# Changing a nanobody against a ParB/Sulfiredoxin domain-containing protein

The target is a ParB/Sulfiredoxin domain-containing protein from the Terrabacteria group.

Target sequence: MNVKRVNNYLDPRFERGILMQHGGYIIDDEFPCKFLIINKHEAIVDYHDYSNIEEIIDEFRFYSRHITIFYDVNNNLLKEYDEVLLDKVKINELQPSQFFVDESKVDAISTWARKEDDFIIPVIKINNEIIILDGHTRLYLANQLGINEIFIYEDSVDDYISYFVQEAKRRGIDSVKALKVLPHASYFEKWLGFCNEYFNQ

Starting nanobody, numbered sequentially: QVQLQESGGGLVQAGGSLRLSCKASGIELYSLRVTWYRQAPGKERELVALIFGRDMALTVDSVKGRFTISRDNVQNTVYLEMNNLKPEDTAVYYCNAGDFSIRRSYWGQGTQVTVSS

Folding the sequences together gives this model.
Amino acid sequence: MNVKRVNNYLDPRFERGILMQHGGYIIDDEFPCKFLIINKHEAIVDYHDYSNIEEIIDEFRFYSRHITIFYDVNNNLLKEYDEVLLDKVKINELQPSQFFVDESKVDAISTWARKEDDFIIPVIKINNEIIILDGHTRLYLANQLGINEIFIYEDSVDDYISYFVQEAKRRGIDSVKALKVLPHASYFEKWLGFCNEYFNQ
Amino acid sequence: QVQLQESGGGLVQAGGSLRLSCKASGIELYSLRVTWYRQAPGKERELVALIFGRDMALTVDSVKGRFTISRDNVQNTVYLEMNNLKPEDTAVYYCNAGDFSIRRSYWGQGTQVTVSS
């Protein structure tokens, strides 16, 4: 079974809110599968009935680990995981681990994300810092909307995250407000340049 | 041992489509930067597309709208979907996976794509 997440946020096969929450998938190049998040921990899965749904759910959870209870469209339980705790925190308490924000992605996310419950962010806590693992673009948008508090959950990351945090701080990026918004081409060029330097390519 | 294996190359007429696969063993691609490069005869290797983490999927302007990069985390495979192929897309295509944890990258052996006019 082939499971591919749709990462084109303009894909007409899916509602934009589903795509922006990592909920759009194509199974075996043919069948759409949709994750509709209904609250902070639960989702409804709309899928073709012949699929191994547990593999698709495991794929979704690479992006949204805090969703732990899954139902089909008839409200039958499909799968349940151990609870993932959420905390509410102030955005200005968060330390970025990236430097740039893609302007085109900010525009795409702004079509659905409006309130603090739309911003649930994976983090890791190191040395009294709360480090953002994913969602820098969402947090930039939340700050523009005047949203001061959002939800976090702890997730895991490889050891390199301390290097990215140190590099962010060296660049003066010690808060979400300090993230630089770039046009897509500039975002790609600067990110590629950083990666090439890091891997000596 | 970490190994990357590209597949899905071949001969196709202009306007056609191919899907390249980069399947990994000995390492999980989810946490890696995965990049497709291509190299035409007598030319420098050039970047085509990049995927990293949960949200970063990028293509160069010359293939934007024609090529799409994606990842299947369960199958540990990265794809390059190539549509509306042109003779100038003829090259050997390589995947490269960069591991930020150990500051190391890995190359596949490459797969030939030939687009006839």

All structures and shifts in binding are computed predictions, unconfirmed by measurement.

## Tyr30Thr and Phe52Leu

Give a verdict on Tyr30Thr with Phe52Leu: tighter, looser or the same binding?

Prediction: Much looser. In the starting design, the first baseline, Tyr30 in CDR1 rests against target Phe62, and Phe52 in CDR2 against target Tyr160 and Trp191. The candidate gives up both rings, but it cannot be placed reliably, so its contacts offer no explanation.

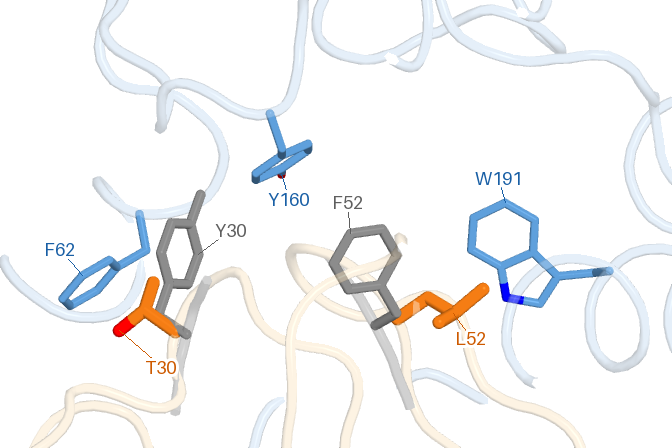
Phe52Leu and Tyr30Thr laid onto the baseline pose, with old side chains gray, new ones orange, and target Phe62, Tyr160 and Trp191 blue. Throughout, dashed lines are the polar contacts of just the one model drawn; the text follows the consensus of the predictions, so the two can differ.

## Ser31Thr, Ala57Tyr and Arg103Phe

Do these changes tend to improve or spoil binding?

Prediction: They spoil it badly. Thr31 loses serine's hydrogen bond to target Asp158, and Phe103 in CDR3 loses arginine's packing and hydrogen bond with target Tyr198. Tyr57 settles against target Asn7, apparently too little compensation.

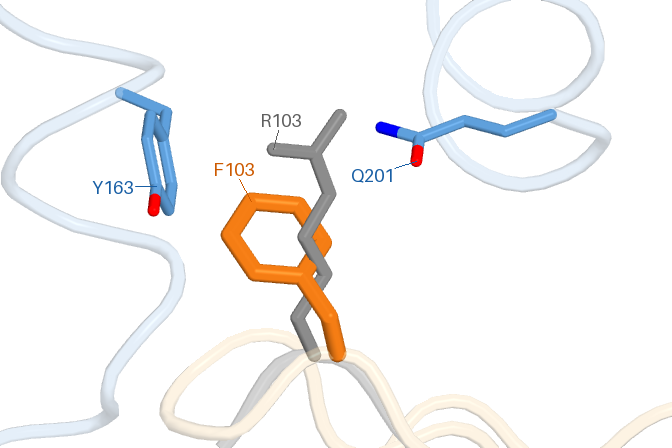
Arg103Phe near target Tyr163 and Gln201, with the baseline laid onto the new pose.

## Asp55Glu and Met56Ile

Does this CDR2 candidate hold the target more tightly?

Prediction: Seemingly yes, and it becomes the baseline. Asp55 forms a salt bridge with target Lys105. Glu55 instead hydrogen-bonds to target Gln98, His136 and the backbone of Gly135 and His136, probably because its extra carbon brings the carboxylate within reach. Ile56 keeps methionine's contact with target Trp191. Either change could contribute.

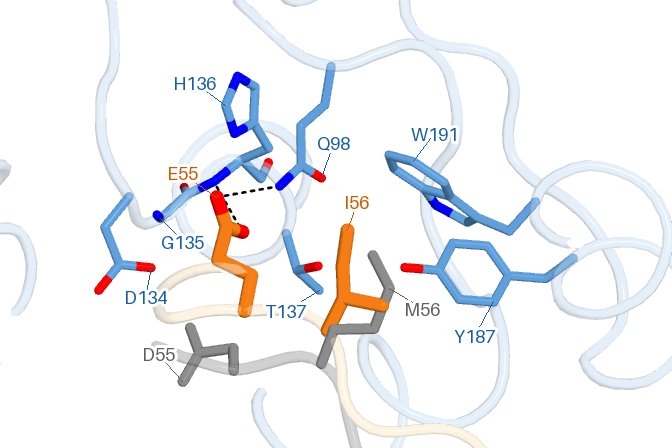
Asp55Glu and Met56Ile with target Gln98, Gly135, His136 and Trp191.

## Phe100Tyr and Arg103Lys

Is binding tighter, looser or the same with these CDR3 changes?

Prediction: Looser. Phe100 sits among target Tyr163, Phe164, Phe194, Tyr198 and Phe199. Tyrosine adds a hydrogen bond to the backbone of target Cys195 but loses Phe194, so its hydroxyl may shift the ring. Lys103 still lies against target Tyr198, without arginine's hydrogen bond.

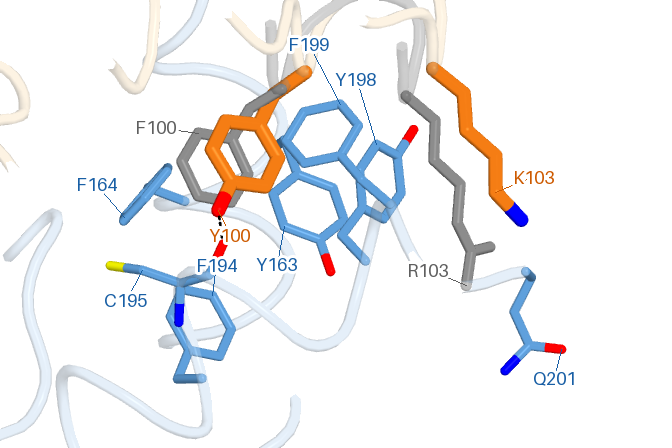
Phe100Tyr and Arg103Lys with target Phe194, Cys195 and Tyr198.

## Ser31Arg, Arg33Ser and Gly98Met

Would this combination improve or spoil binding?

Prediction: It seems to do neither, so the baseline stays. Arg31 turns a hydrogen bond with target Asp158 into a salt bridge. Ser33 gives up arginine's contacts with target Cys195, Phe199 and Gln201, while Met98 reaches the first two from CDR3. Gains and losses may cancel.

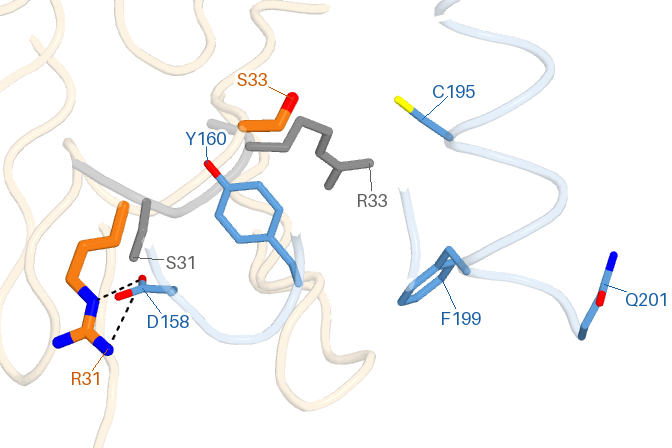
Ser31Arg and Arg33Ser with target Asp158, Cys195 and Phe199.

## Glu55Arg, Asp99Thr and Arg103His

Does this candidate grip the target more firmly?

Prediction: Seemingly not; its grip loosens greatly, and no dependable pose emerges. In the baseline, Glu55 bonds around target His136, Arg103 bonds to the backbone of target Tyr198, and Asp99 only grazes the surface. Reversing the charge at position 55 is a plausible but unisolated cause.

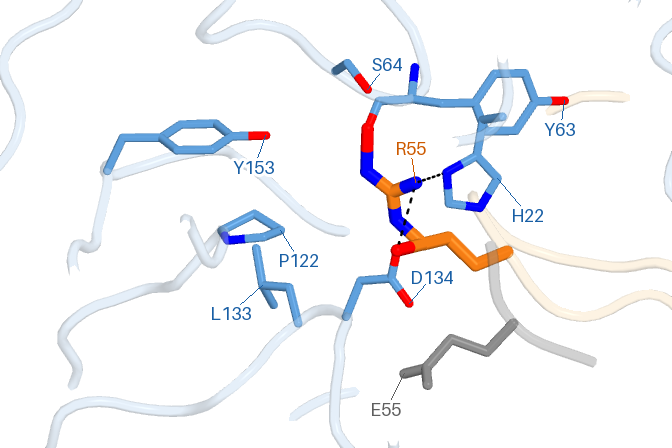
Glu55Arg with target Tyr63, Pro122 and Asp134.

## Arg54His, Glu55Asn and Ala57Thr

What is the verdict on these CDR2 changes: tighter, looser or the same?

Prediction: Much looser, with no trustworthy pose to inspect. Shorter, mostly neutral histidine is unlikely to keep Arg54's salt bridge to target Asp155, and asparagine may fall short of Glu55's partners. Ala57 has only a glancing contact with target Asn7 to lose.

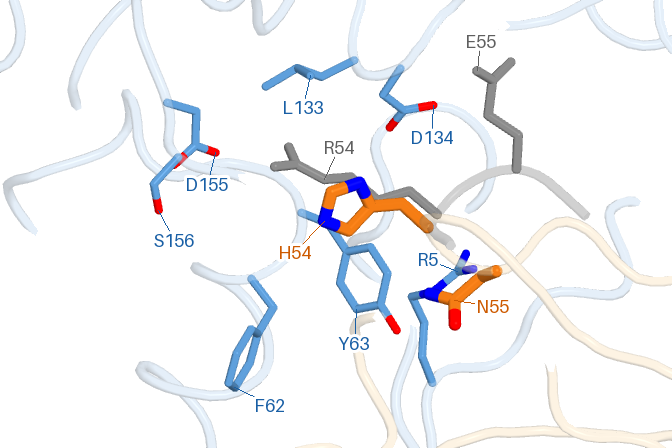
Arg54His and Glu55Asn laid onto the baseline pose, near target Tyr63, Asp134 and Asp155.

## Arg33Leu, Arg103Lys and Ser105Gln

Are these changes likely to help or harm binding?

Prediction: They tend to help, and all three join the baseline. Leu33 keeps arginine's packing against target Cys195 and Phe199 while dropping its hydrogen bond to Gln201. An uncharged side chain may suit this nonpolar patch better. Gln105 leans on target Phe199, which serine only brushes. Lys103 again loses the bond to target Tyr198. No change can be credited alone.

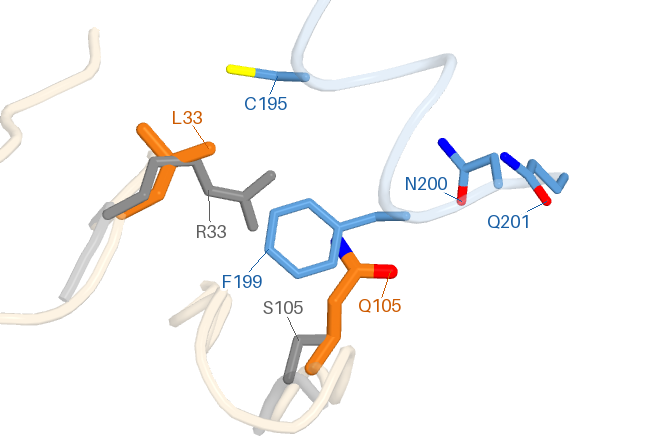
Arg33Leu and Ser105Gln with target Cys195, Phe199 and Gln201.

## Phe52Leu, Leu58Ala and Arg104Lys

Does the nanobody hold on more tightly with these changes?

Prediction: Seemingly not; its hold weakens. Leu52 keeps target Tyr160 and Phe164 but loses Trp191. Ala58 still meets target Tyr187 and Phe188, though a methyl group covers less than leucine. Position 104 stays peripheral, so thinner hydrophobic packing is the likelier cause.

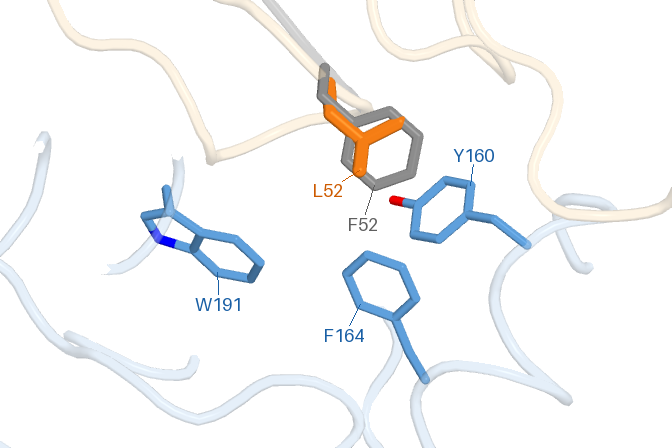
Phe52Leu with target Tyr160, Phe164 and Trp191.

## Tyr30Thr and Phe52Leu on the current baseline

Give a verdict on this pair in its new setting: tighter, looser or the same?

Prediction: About the same, and the baseline stays. Thr30 retains target Phe62, and Leu52 retains target Tyr160, Phe164 and Trp191, although binder Ser31 loses its hydrogen bond. The pair is very costly in the starting design, so the changes adopted since may steady the complex enough to tolerate it.

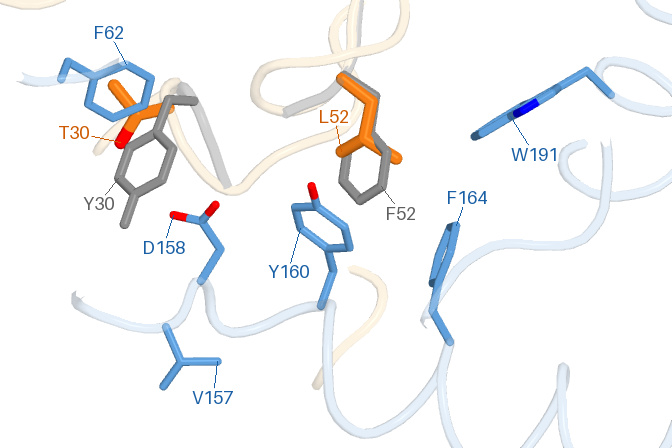
Phe52Leu and Tyr30Thr with target Phe62, Tyr160, Phe164 and Trp191.

## Leu33Ser, Leu50Val and Leu58Pro

Does replacing these leucines improve or spoil binding?

Prediction: It tends to spoil it. Small, polar Ser33 loses leucine's packing against target Cys195 and Phe199, this time with no Met98 to fill in. That may explain the decline, since Val50 keeps target Trp191 and Pro58 keeps target Tyr187 and Phe188, but proline could also strain CDR2.

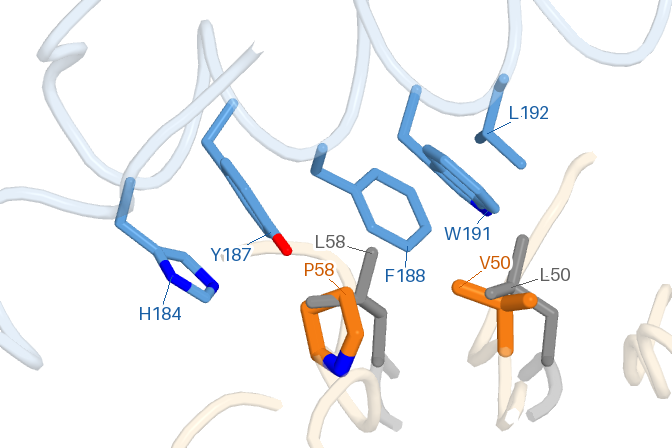
Leu58Pro and Leu50Val with target Tyr187, Phe188 and Trp191.

## Tyr30Leu and Leu58Met

Is this candidate's grip any tighter?

Prediction: Seemingly not; it stays similar, and neither change is kept. Leu30 takes tyrosine's place against target Phe62. Met58 preserves the contacts with target Tyr187 and Phe188 and adds Trp191. Both sites appear to accept another sizeable hydrophobic side chain.

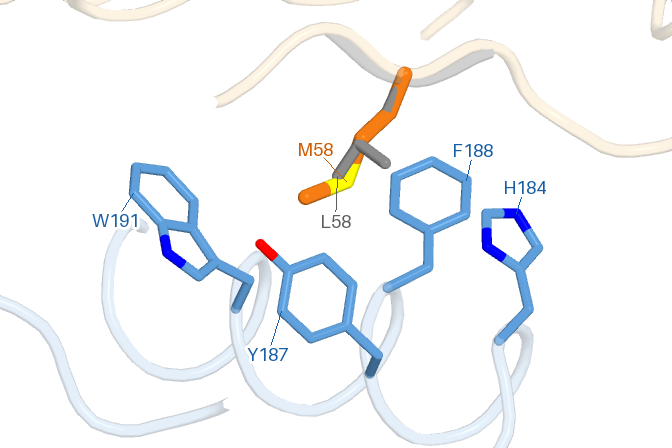
Leu58Met with target Tyr187, Phe188 and Trp191.

## Tyr30Arg and Phe52Val

Do these changes leave binding tighter, looser or the same?

Prediction: Looser. Arg30 still lies against target Phe62, but Val52 reaches only target Tyr160, losing Phe164 and Trp191. Valine is probably too short to span the three rings, though a cost from the new charge cannot be excluded.

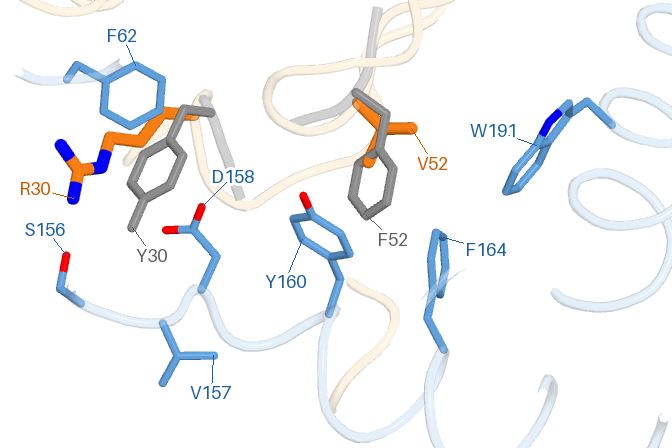
Phe52Val and Tyr30Arg with target Phe62, Tyr160, Phe164 and Trp191.

## Phe52Ile and Arg54Met

Would this pair tend to strengthen or weaken binding?

Prediction: It tends to weaken it. Ile52 leaves target Tyr160 and merely skims Phe164 and Trp191. Neutral Met54 touches target Phe62 and Asp134 but forfeits arginine's salt bridge to Asp155 and its packing against Tyr63 and Pro122. Either loss could matter.

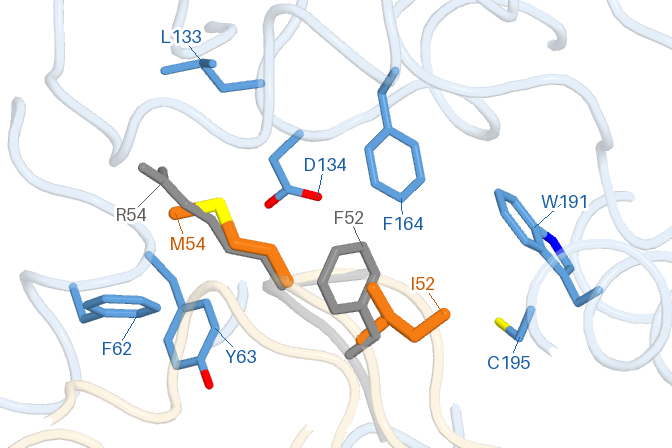
Arg54Met and Phe52Ile with target Phe62, Asp134, Phe164 and Trp191.

## Tyr30Met, Leu58Val and Phe100Glu

Does this candidate cling to the target more tightly?

Prediction: Seemingly not; its grip loosens sharply. Glu100 makes no lasting contact, whereas phenylalanine nestles among target Phe164, Phe194, Tyr198 and Phe199. Burying a carboxylate there would probably be costly. The other shifts look milder: Met30 keeps target Phe62, and Val58 trades target Tyr187 for Trp191.

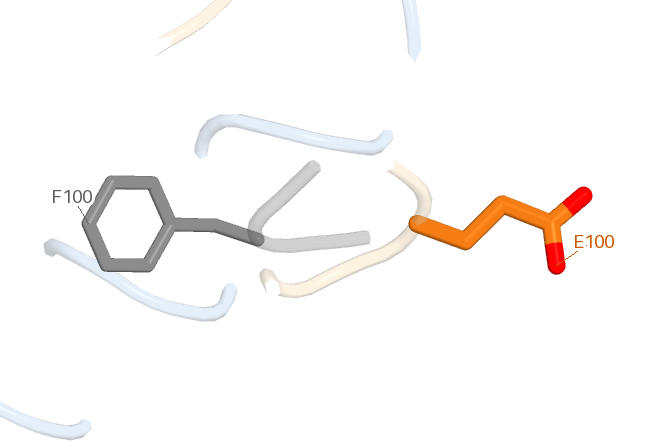
Phe100Glu, with the baseline laid onto the new pose.

## Tyr30Phe, Gly98Ser and Phe100Ile

Tighter, looser or the same: how does this candidate bind?

Prediction: Much more loosely. Ile100 stays among aromatic residues but loses target Phe194, Phe199 and the backbone hydrogen bond to Tyr198. Binder Leu50 and Phe52 also part from target Trp191. Phe30 and Ser98 keep their predecessors' contacts, suggesting that position 100 needs a ring's shape as well as hydrophobicity, although replacing glycine could also reshape CDR3.

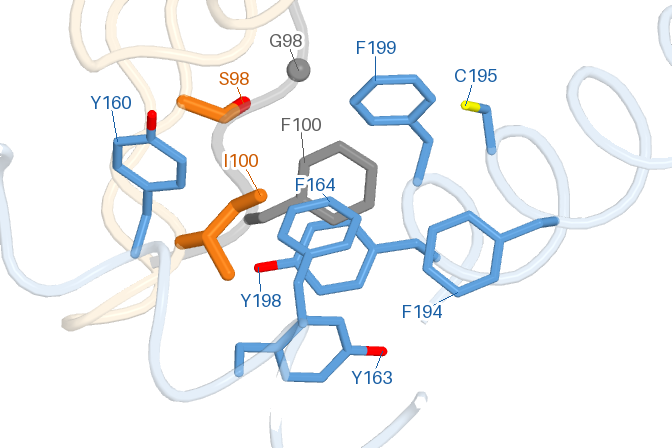
Phe100Ile and Gly98Ser with target Phe164, Phe194, Tyr198 and Phe199.

## Arg54Lys and Glu55Arg

Do these neighboring changes improve or spoil binding?

Prediction: They tend to spoil it. Lys54 preserves the salt bridge to target Asp155. Arg55 replaces a like-charge encounter with target Asp134 by a salt bridge, yet loses the hydrogen bonds to target Lys105, Gly135 and His136. That network may be worth more than the new charge pair.

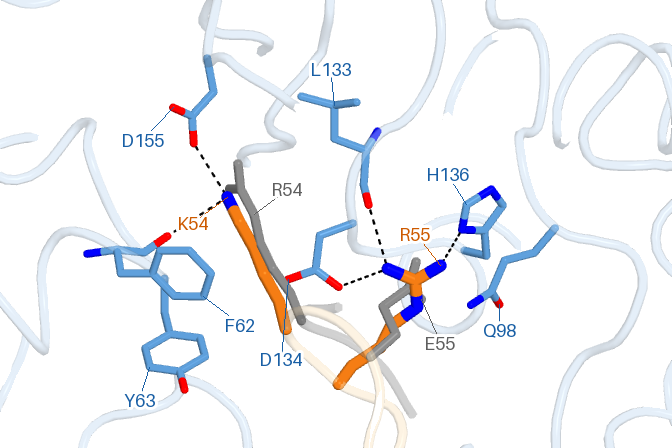
Glu55Arg and Arg54Lys with target Asp134, His136 and Asp155.

## What this target wants from a binder

The best design carries Arg33Leu, Asp55Glu, Met56Ile, Arg103Lys and Ser105Gln, and is predicted to bind far better than the start, with a confidently modelled interface.

Final sequence: QVQLQESGGGLVQAGGSLRLSCKASGIELYSLLVTWYRQAPGKERELVALIFGREIALTVDSVKGRFTISRDNVQNTVYLEMNNLKPEDTAVYYCNAGDFSIKRQYWGQGTQVTVSS

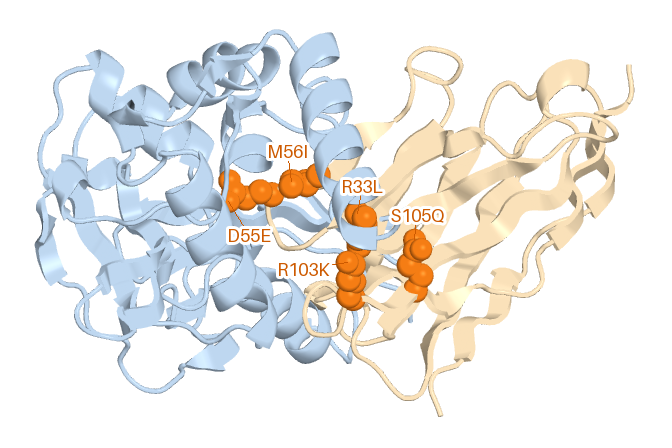
The final complex, with the target pale blue, the binder pale orange and the changed side chains as orange spheres.

The predictions favor broad hydrophobic coverage of the target's aromatic helices. That means phenylalanine at binder position 100, leucine at 33 against target Cys195 and Phe199, and substantial nonpolar side chains at 50, 52, 56 and 58 around target Phe188 and Trp191. Phenylalanine is the safest choice at 52, with leucine tolerated only in some settings, while position 30 appears permissive in the final design.

At the polar patch, they favor arginine at binder position 54, paired with target Asp155, and glutamate at 55, bonded to target Gly135 and His136.

They disfavor replacing binder Phe100, putting arginine at 55, using valine or isoleucine at 52, and shrinking the packing leucines without filling the space. Every candidate combines changes, so these preferences for single positions remain inferences.